Researcher: The target is a SEL1-like repeat protein from Butyricicoccus: MKHINPGEQFRIPMDAVEDDVEKSGNKRLKTIWEKIQQEQDVDAMEYMSLAYIYGNSGLPASLEKGIGFLHLAAQGGCTTAQHYMADCYAYGIGVPQNIGLACRYYRLSTQDSDDELRETARRQLERLQTY

The starting binder is a nanobody: DVQLQESGGGLVQAGGSLRLSCAASGSILNFYSVGWWRQAPGKEREFVARIIFIRGEELADSVKGRFTISIDSAENTLALQMNRLKPEDTAVYYCFASKRRSYWGQGTQVTVSS

The predicted pose of the binder on its target:
């Protein structure tokens, strides 16, 4: 699986995503896509990212498109997406491994209300800070 | 409101296998993590296995190499394949999901006889 280029802006091919959503025939996915376009809804971006990564909701699986939406959600302040971006950087999933960025994203994600997510982020920070 | 329903428990001889399933009422992709915990009589509930989306699976040391956790996102189900079962695996197994709060299934009994 190809990595997204390091340090470059993550691009989302909007026309291809529109086609994927239309071909899916999934009404909920179309609503999610409309929320992304009209409201810049970061929770909708996070859902779209996982749907692409796992090939769910009638979408063809695409790590590249999934990471693009994940990054967009994380930049918009979605703390779950920030945690997932930290995992991507920590383990080199869809991006080259980058411990510094992983730690930055884990720290951002500790603001999430989910106890398990926060504890996991803190544990990862302890492990990774020895680098 | 999220509902989790376990199935697949039962009685099996030591060395045997069982496959547990958990059906979720909402999209399983909406959770940060999904997994399995178990509770033997007189003991605290203990972690068995989980999947954190993106990151992958984590398993308790006591089940590594014997248990496999997986998601069928198309069927919206979580599965636990349990191989080479031991009497100490006897417990009620609970499906678990987390996002902002914890959600628990009602549990399914697994009994491993010598």
């Amino acid at each position: 699986m190809k990595h997204i280029n390091p340090g470059e802006q993550f691009r989302i091919p909007m026309d291809a995503v529109e086609d994927d959503v239309e071909k899916s025939g999934n009404k909920r996915l179309k609503t999610i896509w409309e929320k992304i376009q009209q409201e810049q809804d970061v929770d909708a971006m996070e859902y779209m990212s996982l749907a692409y990564i796992y090939g769910n909701s009638g979408l063809p699986a695409s790590l590249e498109k999934g990471i693009g939406f994940l990054h967009l959600a994380a930049q918009g302040g979605c703390t779950t997406a920030q945690h997932y971006m930290a995992d991507c950087y920590a383990y080199g999933i869809g991006v080259p491994q980058n411990i510094g960025l992983a730690c930055r994203y884990y720290r951002l994600s500790t603001q999430d209300s989910d106890d398990e997510l926060r504890e996991t982020a803190r544990r990862q920070l302890e492990r990774l800070q020895t680098y | 409101d999220v509902q989790l329903q376990e199935s697949g428990g039962g009685l099996v001889q030591a060395g045997g296998s069982l496959r547990l399933s958990c059906a979720a009422s909402g999209s399983i992709l909406n959770f940060y993590s999904v997994g399995w915990w178990r509770q033997a009589p007189g003991k605290e509930r203990e972690f068995v296995a989980r999947i954190i989306f993106i990151r992958g699976e984590e398993l308790a040391d006591s089940v590594k190499g014997r248990f496999t956790i997986s998601i069928d996102s198309a069927e919206n189900t979580l599965a636990l394949q349990m191989n080479r079962l031991k009497p100490e695996d006897t417990a009620v197994y609970y499906c678990f999901a987390s996002k902002r709060r914890s959600y628990w299934g009602q549990g399914t009994q697994v009994t491993v006889s010598s």

Where do they meet?

Modeller: On a mostly helical surface. The target offers a hydrophobic patch around Y47, L50, Y54 and Y84, and an acidic stretch including D112, D114 and E116. The nanobody, numbered sequentially, reaches it with all three CDR loops. Every structure and binding outcome here is a computed prediction, with no assay behind it. Each mutant is compared with the baseline, the best design so far.

Researcher: Binder F53, in CDR2, rests against target L50, Y54 and Y84. Is F53V predicted to bind more strongly than the baseline?

Modeller: No, far more weakly, with no reliable pose. Valine is probably too small to fill the ring's place.

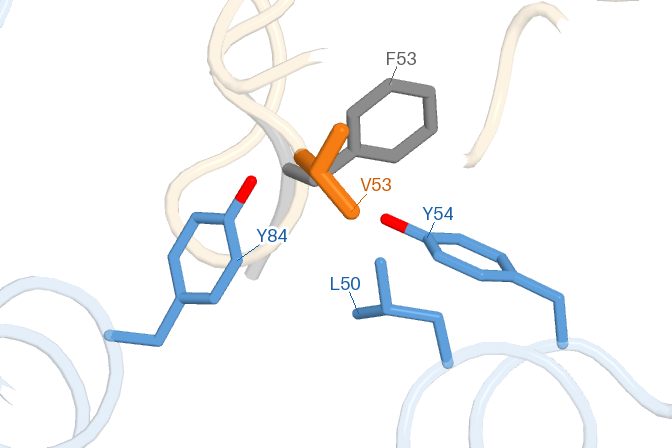
F53V beside target L50, Y54 and Y84, with the old side chain gray, the new one orange and target residues blue. The close-ups each come from a single predicted structure, whose polar contacts are dashed; a bond that most other predictions lack is treated as absent in the text.

Researcher: Binder R50, in CDR2, forms a salt bridge with target E116 but lies near positively charged R123. Does R50E enhance predicted binding?

Modeller: No, it reduces it greatly, and the placement becomes uncertain. Glutamate would presumably repel E116.

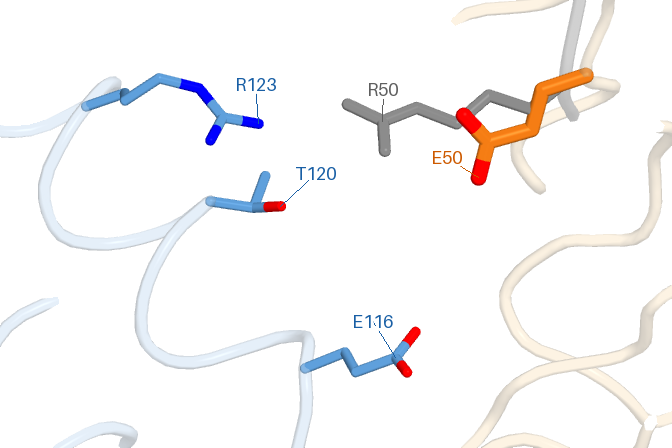
R50E with target E116, T120 and R123.

Researcher: Binder Y32, in CDR1, hydrogen-bonds to target H83 and lies against H83, Y84, E116 and L117. Should Y32F bind less or more avidly?

Modeller: About equally in the prediction, so tyrosine stays. Phenylalanine loses that hydrogen bond but keeps the packing, adds target T80 and T120, and makes a backbone hydrogen bond with Y84. The ring seems to matter more than its hydroxyl.

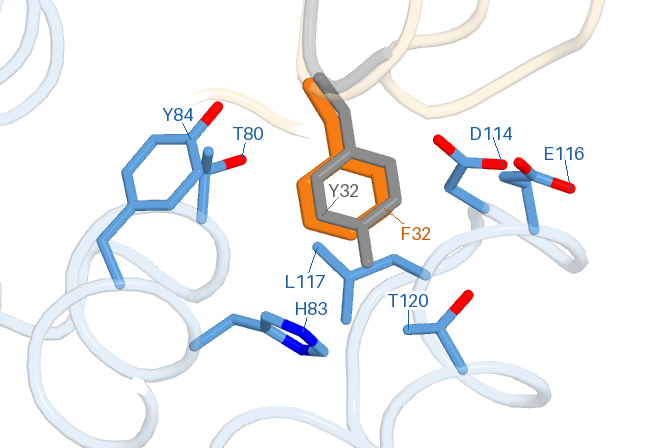
Y32F among target T80, H83, Y84, E116, L117 and T120.

Researcher: Binder S27, in CDR1, touches target Y47, and F96, in CDR3, grazes target E116. How does S27F/F96Y stack up against the baseline?

Modeller: Far behind on predicted binding, without a trustworthy pose. Added bulk may be the trouble, but I cannot say at which position.

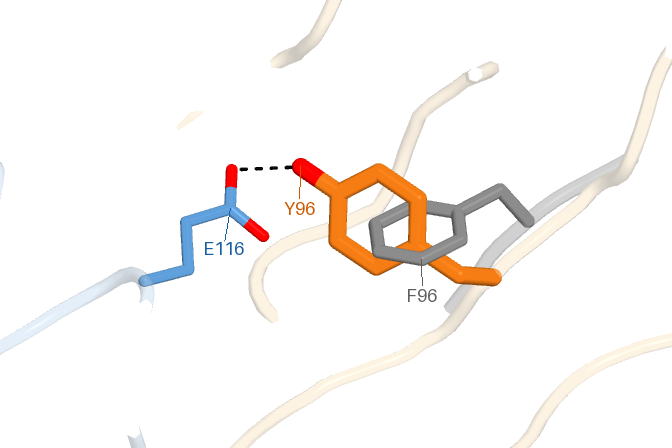
F96Y near target E116.

Researcher: R50K/S102R changes the binder arginine between target E116 and R123, plus a CDR3 serine with no lasting contact. Is it a stronger binder?

Modeller: Yes, it is predicted to be stronger and becomes the baseline. K50 keeps the E116 bridge without crowding R123, while R102 only brushes E116. Binder R100 gains a salt bridge to target D112 and a hydrogen bond to S113, though binder S98 and K99 lose hydrogen bonds to D114. Reduced repulsion may help, but neither mutation can take the credit alone.

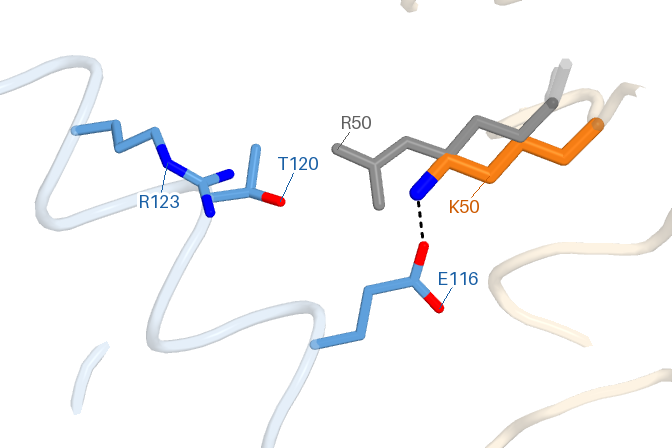
R50K with target E116, T120 and R123.

Researcher: Binder K99, in CDR3, pairs with target E46 and touches T80, while binder Y32 lies against H83, Y84, E116 and L117. Does Y32D/K99R enhance binding?

Modeller: No, predicted binding falls sharply, and no dependable pose emerges. Replacing a ring with an acid near acidic target residues could be costly, but arginine may contribute too.

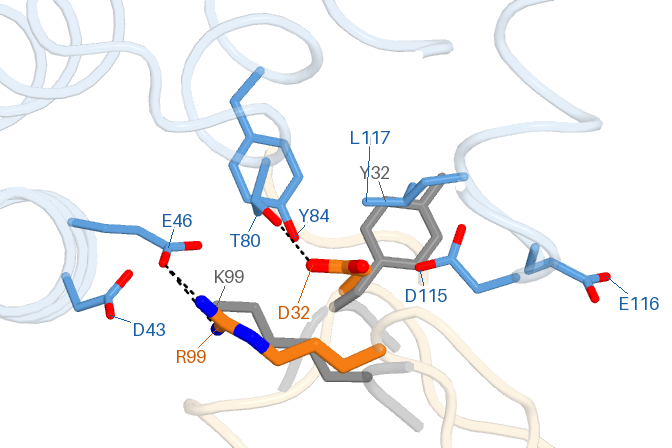
Y32D/K99R near target E46, T80, Y84, E116 and L117.

Researcher: Binder N30, in CDR1, only skims target Y47. Does N30D bind less or more avidly?

Modeller: More avidly in the prediction, and it joins the baseline. D30 forms a salt bridge with target R28, and binder R100 settles against D114. A similarly sized side chain now offers a complementary charge, which likely explains the gain.

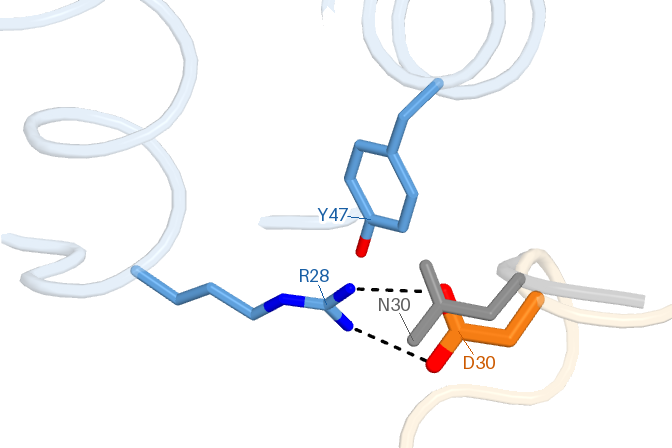
N30D with target R28 and Y47.

Researcher: Binder S33, in CDR1, hydrogen-bonds to target E116. How does S33R compare with the baseline?

Modeller: It comes out ahead on predicted binding and is carried forward. R33 forms salt bridges with target D114 and E116 and lies along E116. Binder Y32 leaves E116, while framework S73 meets target N56. Arginine's reach and charge appear well suited to this acidic stretch.

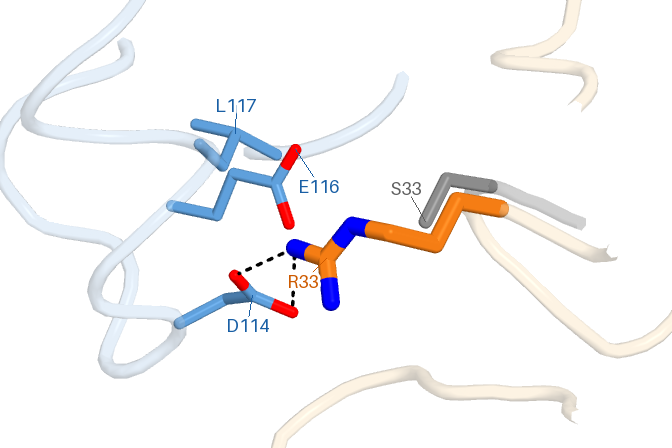
S33R with target D114, E116 and L117.

Researcher: Binder D30 pairs with target R28. Binder R100, in CDR3, bridges to D112, hydrogen-bonds to T79 and S113, and holds D114 through packing and a backbone bond. Is D30E/R100V a stronger binder?

Modeller: No, it is predicted to be much weaker, with no convincing pose. Valine cannot reproduce arginine's polar network, a plausible cause, although the longer acid at 30 may also fit poorly.

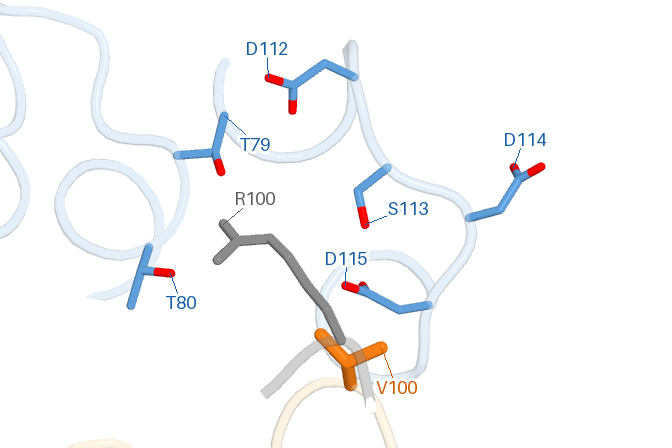
R100V near target T79, D112, S113 and D114.

Researcher: D30Y/Y32R replaces the binder's partner for target R28 and its ring against H83, Y84 and L117. Does it enhance binding?

Modeller: No, the modelled binding drops steeply. Y30 loses the salt bridge and hardly reaches target Y47. R32 bridges to target D112 and D114, hydrogen-bonds to T80 and still touches L117, but abandons H83 and Y84. The new charge pairs apparently cannot repay the combined losses.

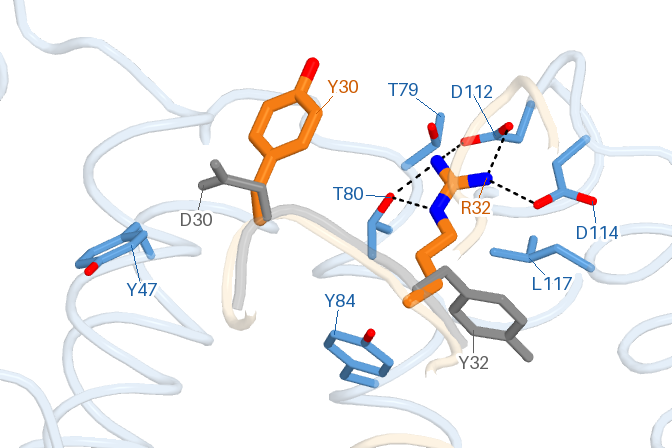
D30Y/Y32R with target Y47, T80, Y84, D112, D114 and L117.

Researcher: Binder F31, in CDR1, lightly touches target Y84, which neighboring Y32 also contacts. Does F31E/Y32H bind less or more avidly?

Modeller: Far less avidly, by prediction. The nanobody adopts a different pose in which neither new residue holds the target. Making both positions more polar may unseat the loop, though their effects cannot be separated.

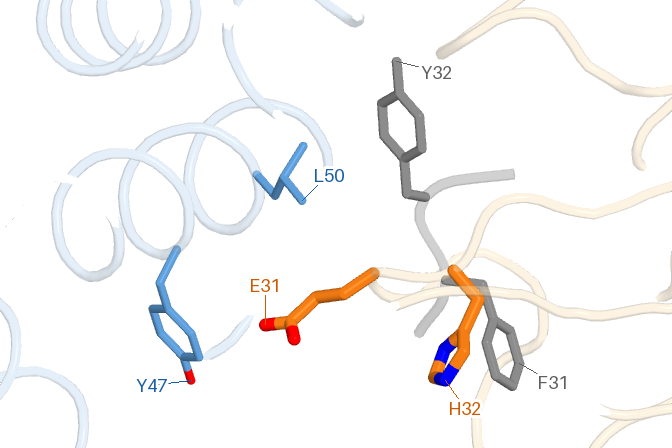
F31E/Y32H with target Y47 and L50, the old binder superimposed on the new pose.

Researcher: Binder I54, in CDR2, nestles against target L50, I53 and Y84, with a backbone hydrogen bond to Y54. Binder R100 engages T79 and D112 through D114. Where does I54V/R100Y stand?

Modeller: Well behind the baseline in predicted binding. V54 loses target L50 and I53. Y100 still lies against S113 and D114 but lacks the D112 bridge and the hydrogen bonds to T79 and S113. Binder K99 also loses its bridge to E46. Either mutation could be responsible.

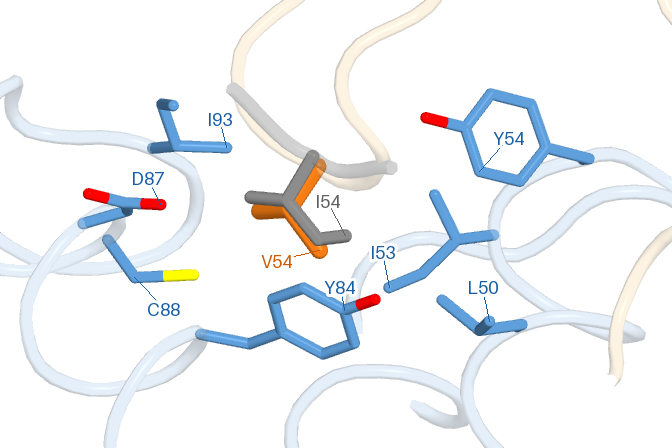
I54V with target L50, I53, Y54 and Y84.

Researcher: Binder I52, in CDR2, has no consistent target contact. Is I52T a stronger binder?

Modeller: No, the prediction is far weaker. T52 touches target Y84, but the pose shifts, and binder S27 and L29 lose target Y47. Its own contacts do not explain this; perhaps isoleucine supports the loops from within.

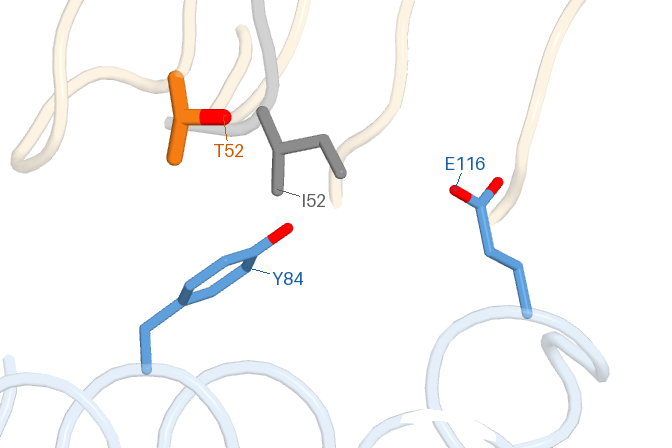
I52T near target Y84 and E116.

Researcher: On the present baseline, binder F53 still sits against target L50, Y54 and Y84. Does F53V enhance binding in this setting?

Modeller: No, predicted binding is again greatly reduced. V53 keeps target L50 and Y84 but misses Y54, and binder S27 and L29 come off Y47. Both backgrounds suggest that this patch needs the larger side chain.

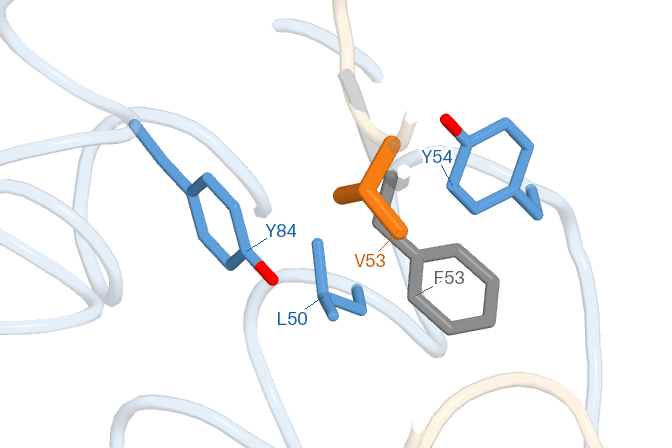
F53V with target L50, Y54 and Y84.

Researcher: Binder K99 pairs with target E46 and touches T80. Does K99R alone bind less or more avidly?

Modeller: Much less avidly in the model. R99 retains the E46 bridge but loses T80, and the nanobody shifts, again pulling S27 and L29 from target Y47. The charge is unchanged, so arginine's bulkier tip is the likely problem.

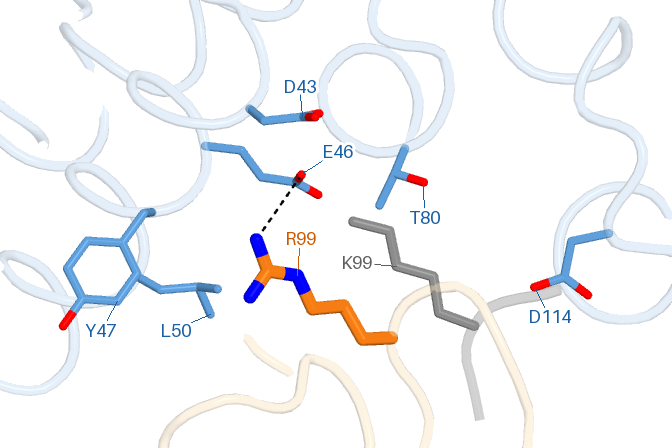
K99R with target E46, Y47, T80 and D114.

Researcher: And Y32D alone, replacing the binder ring against target H83, Y84 and L117? How does it stack up?

Modeller: Behind the baseline on predicted binding. D32 hydrogen-bonds to target Y84 and still touches it, but loses H83 and L117 and sits near negatively charged E46. The pose shifts here too. Lost packing and charge repulsion probably both contribute.

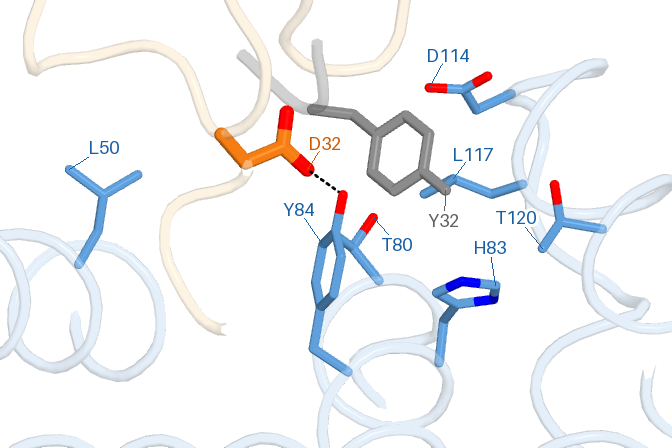
Y32D with target T80, H83, Y84 and L117.

Researcher: Which design is best overall?

Modeller: N30D/S33R/R50K/S102R, predicted to bind far better than the start, with a confidently modelled interface.

Its sequence is: DVQLQESGGGLVQAGGSLRLSCAASGSILDFYRVGWWRQAPGKEREFVAKIIFIRGEELADSVKGRFTISIDSAENTLALQMNRLKPEDTAVYYCFASKRRRYWGQGTQVTVSS

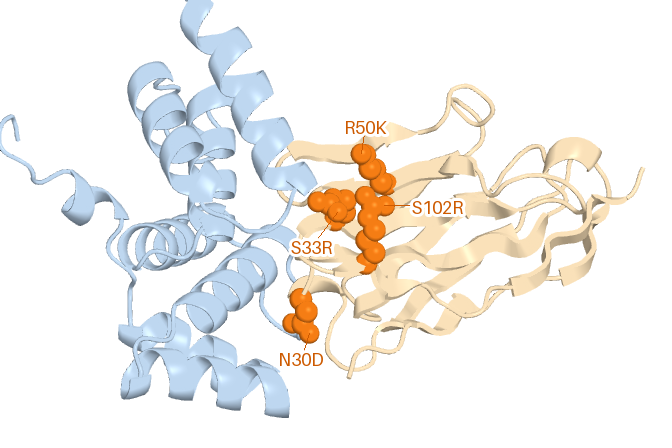
The final complex, with the target pale blue, the binder pale orange and side chains that differ from the start as orange spheres.

Researcher: What does this target want from a binder?

Modeller: The predictions favor a hydrophobic center bordered by matched charges. Binder L29, F53 and I54 cover the patch around target L50, with S27 and L29 holding Y47. Position 32 suits tyrosine or phenylalanine against target H83, Y84 and L117.

Around that center, they favor aspartate at binder 30 for target R28, arginine at 33 for D114 and E116, and lysine at 99 for E46. Binder R55 pairs with D87 and R100 with D112, although R55 is never varied and R100 changes only alongside other mutations. K50 and R102 are favored as a pair, though neither is a steady contact in the final model.

The predictions argue against shrinking binder F53, placing an acid at 32 or 50, swapping K99 for arginine, or replacing I52 with threonine. Neither a conserved charge nor a lack of target contact makes a mutation safe.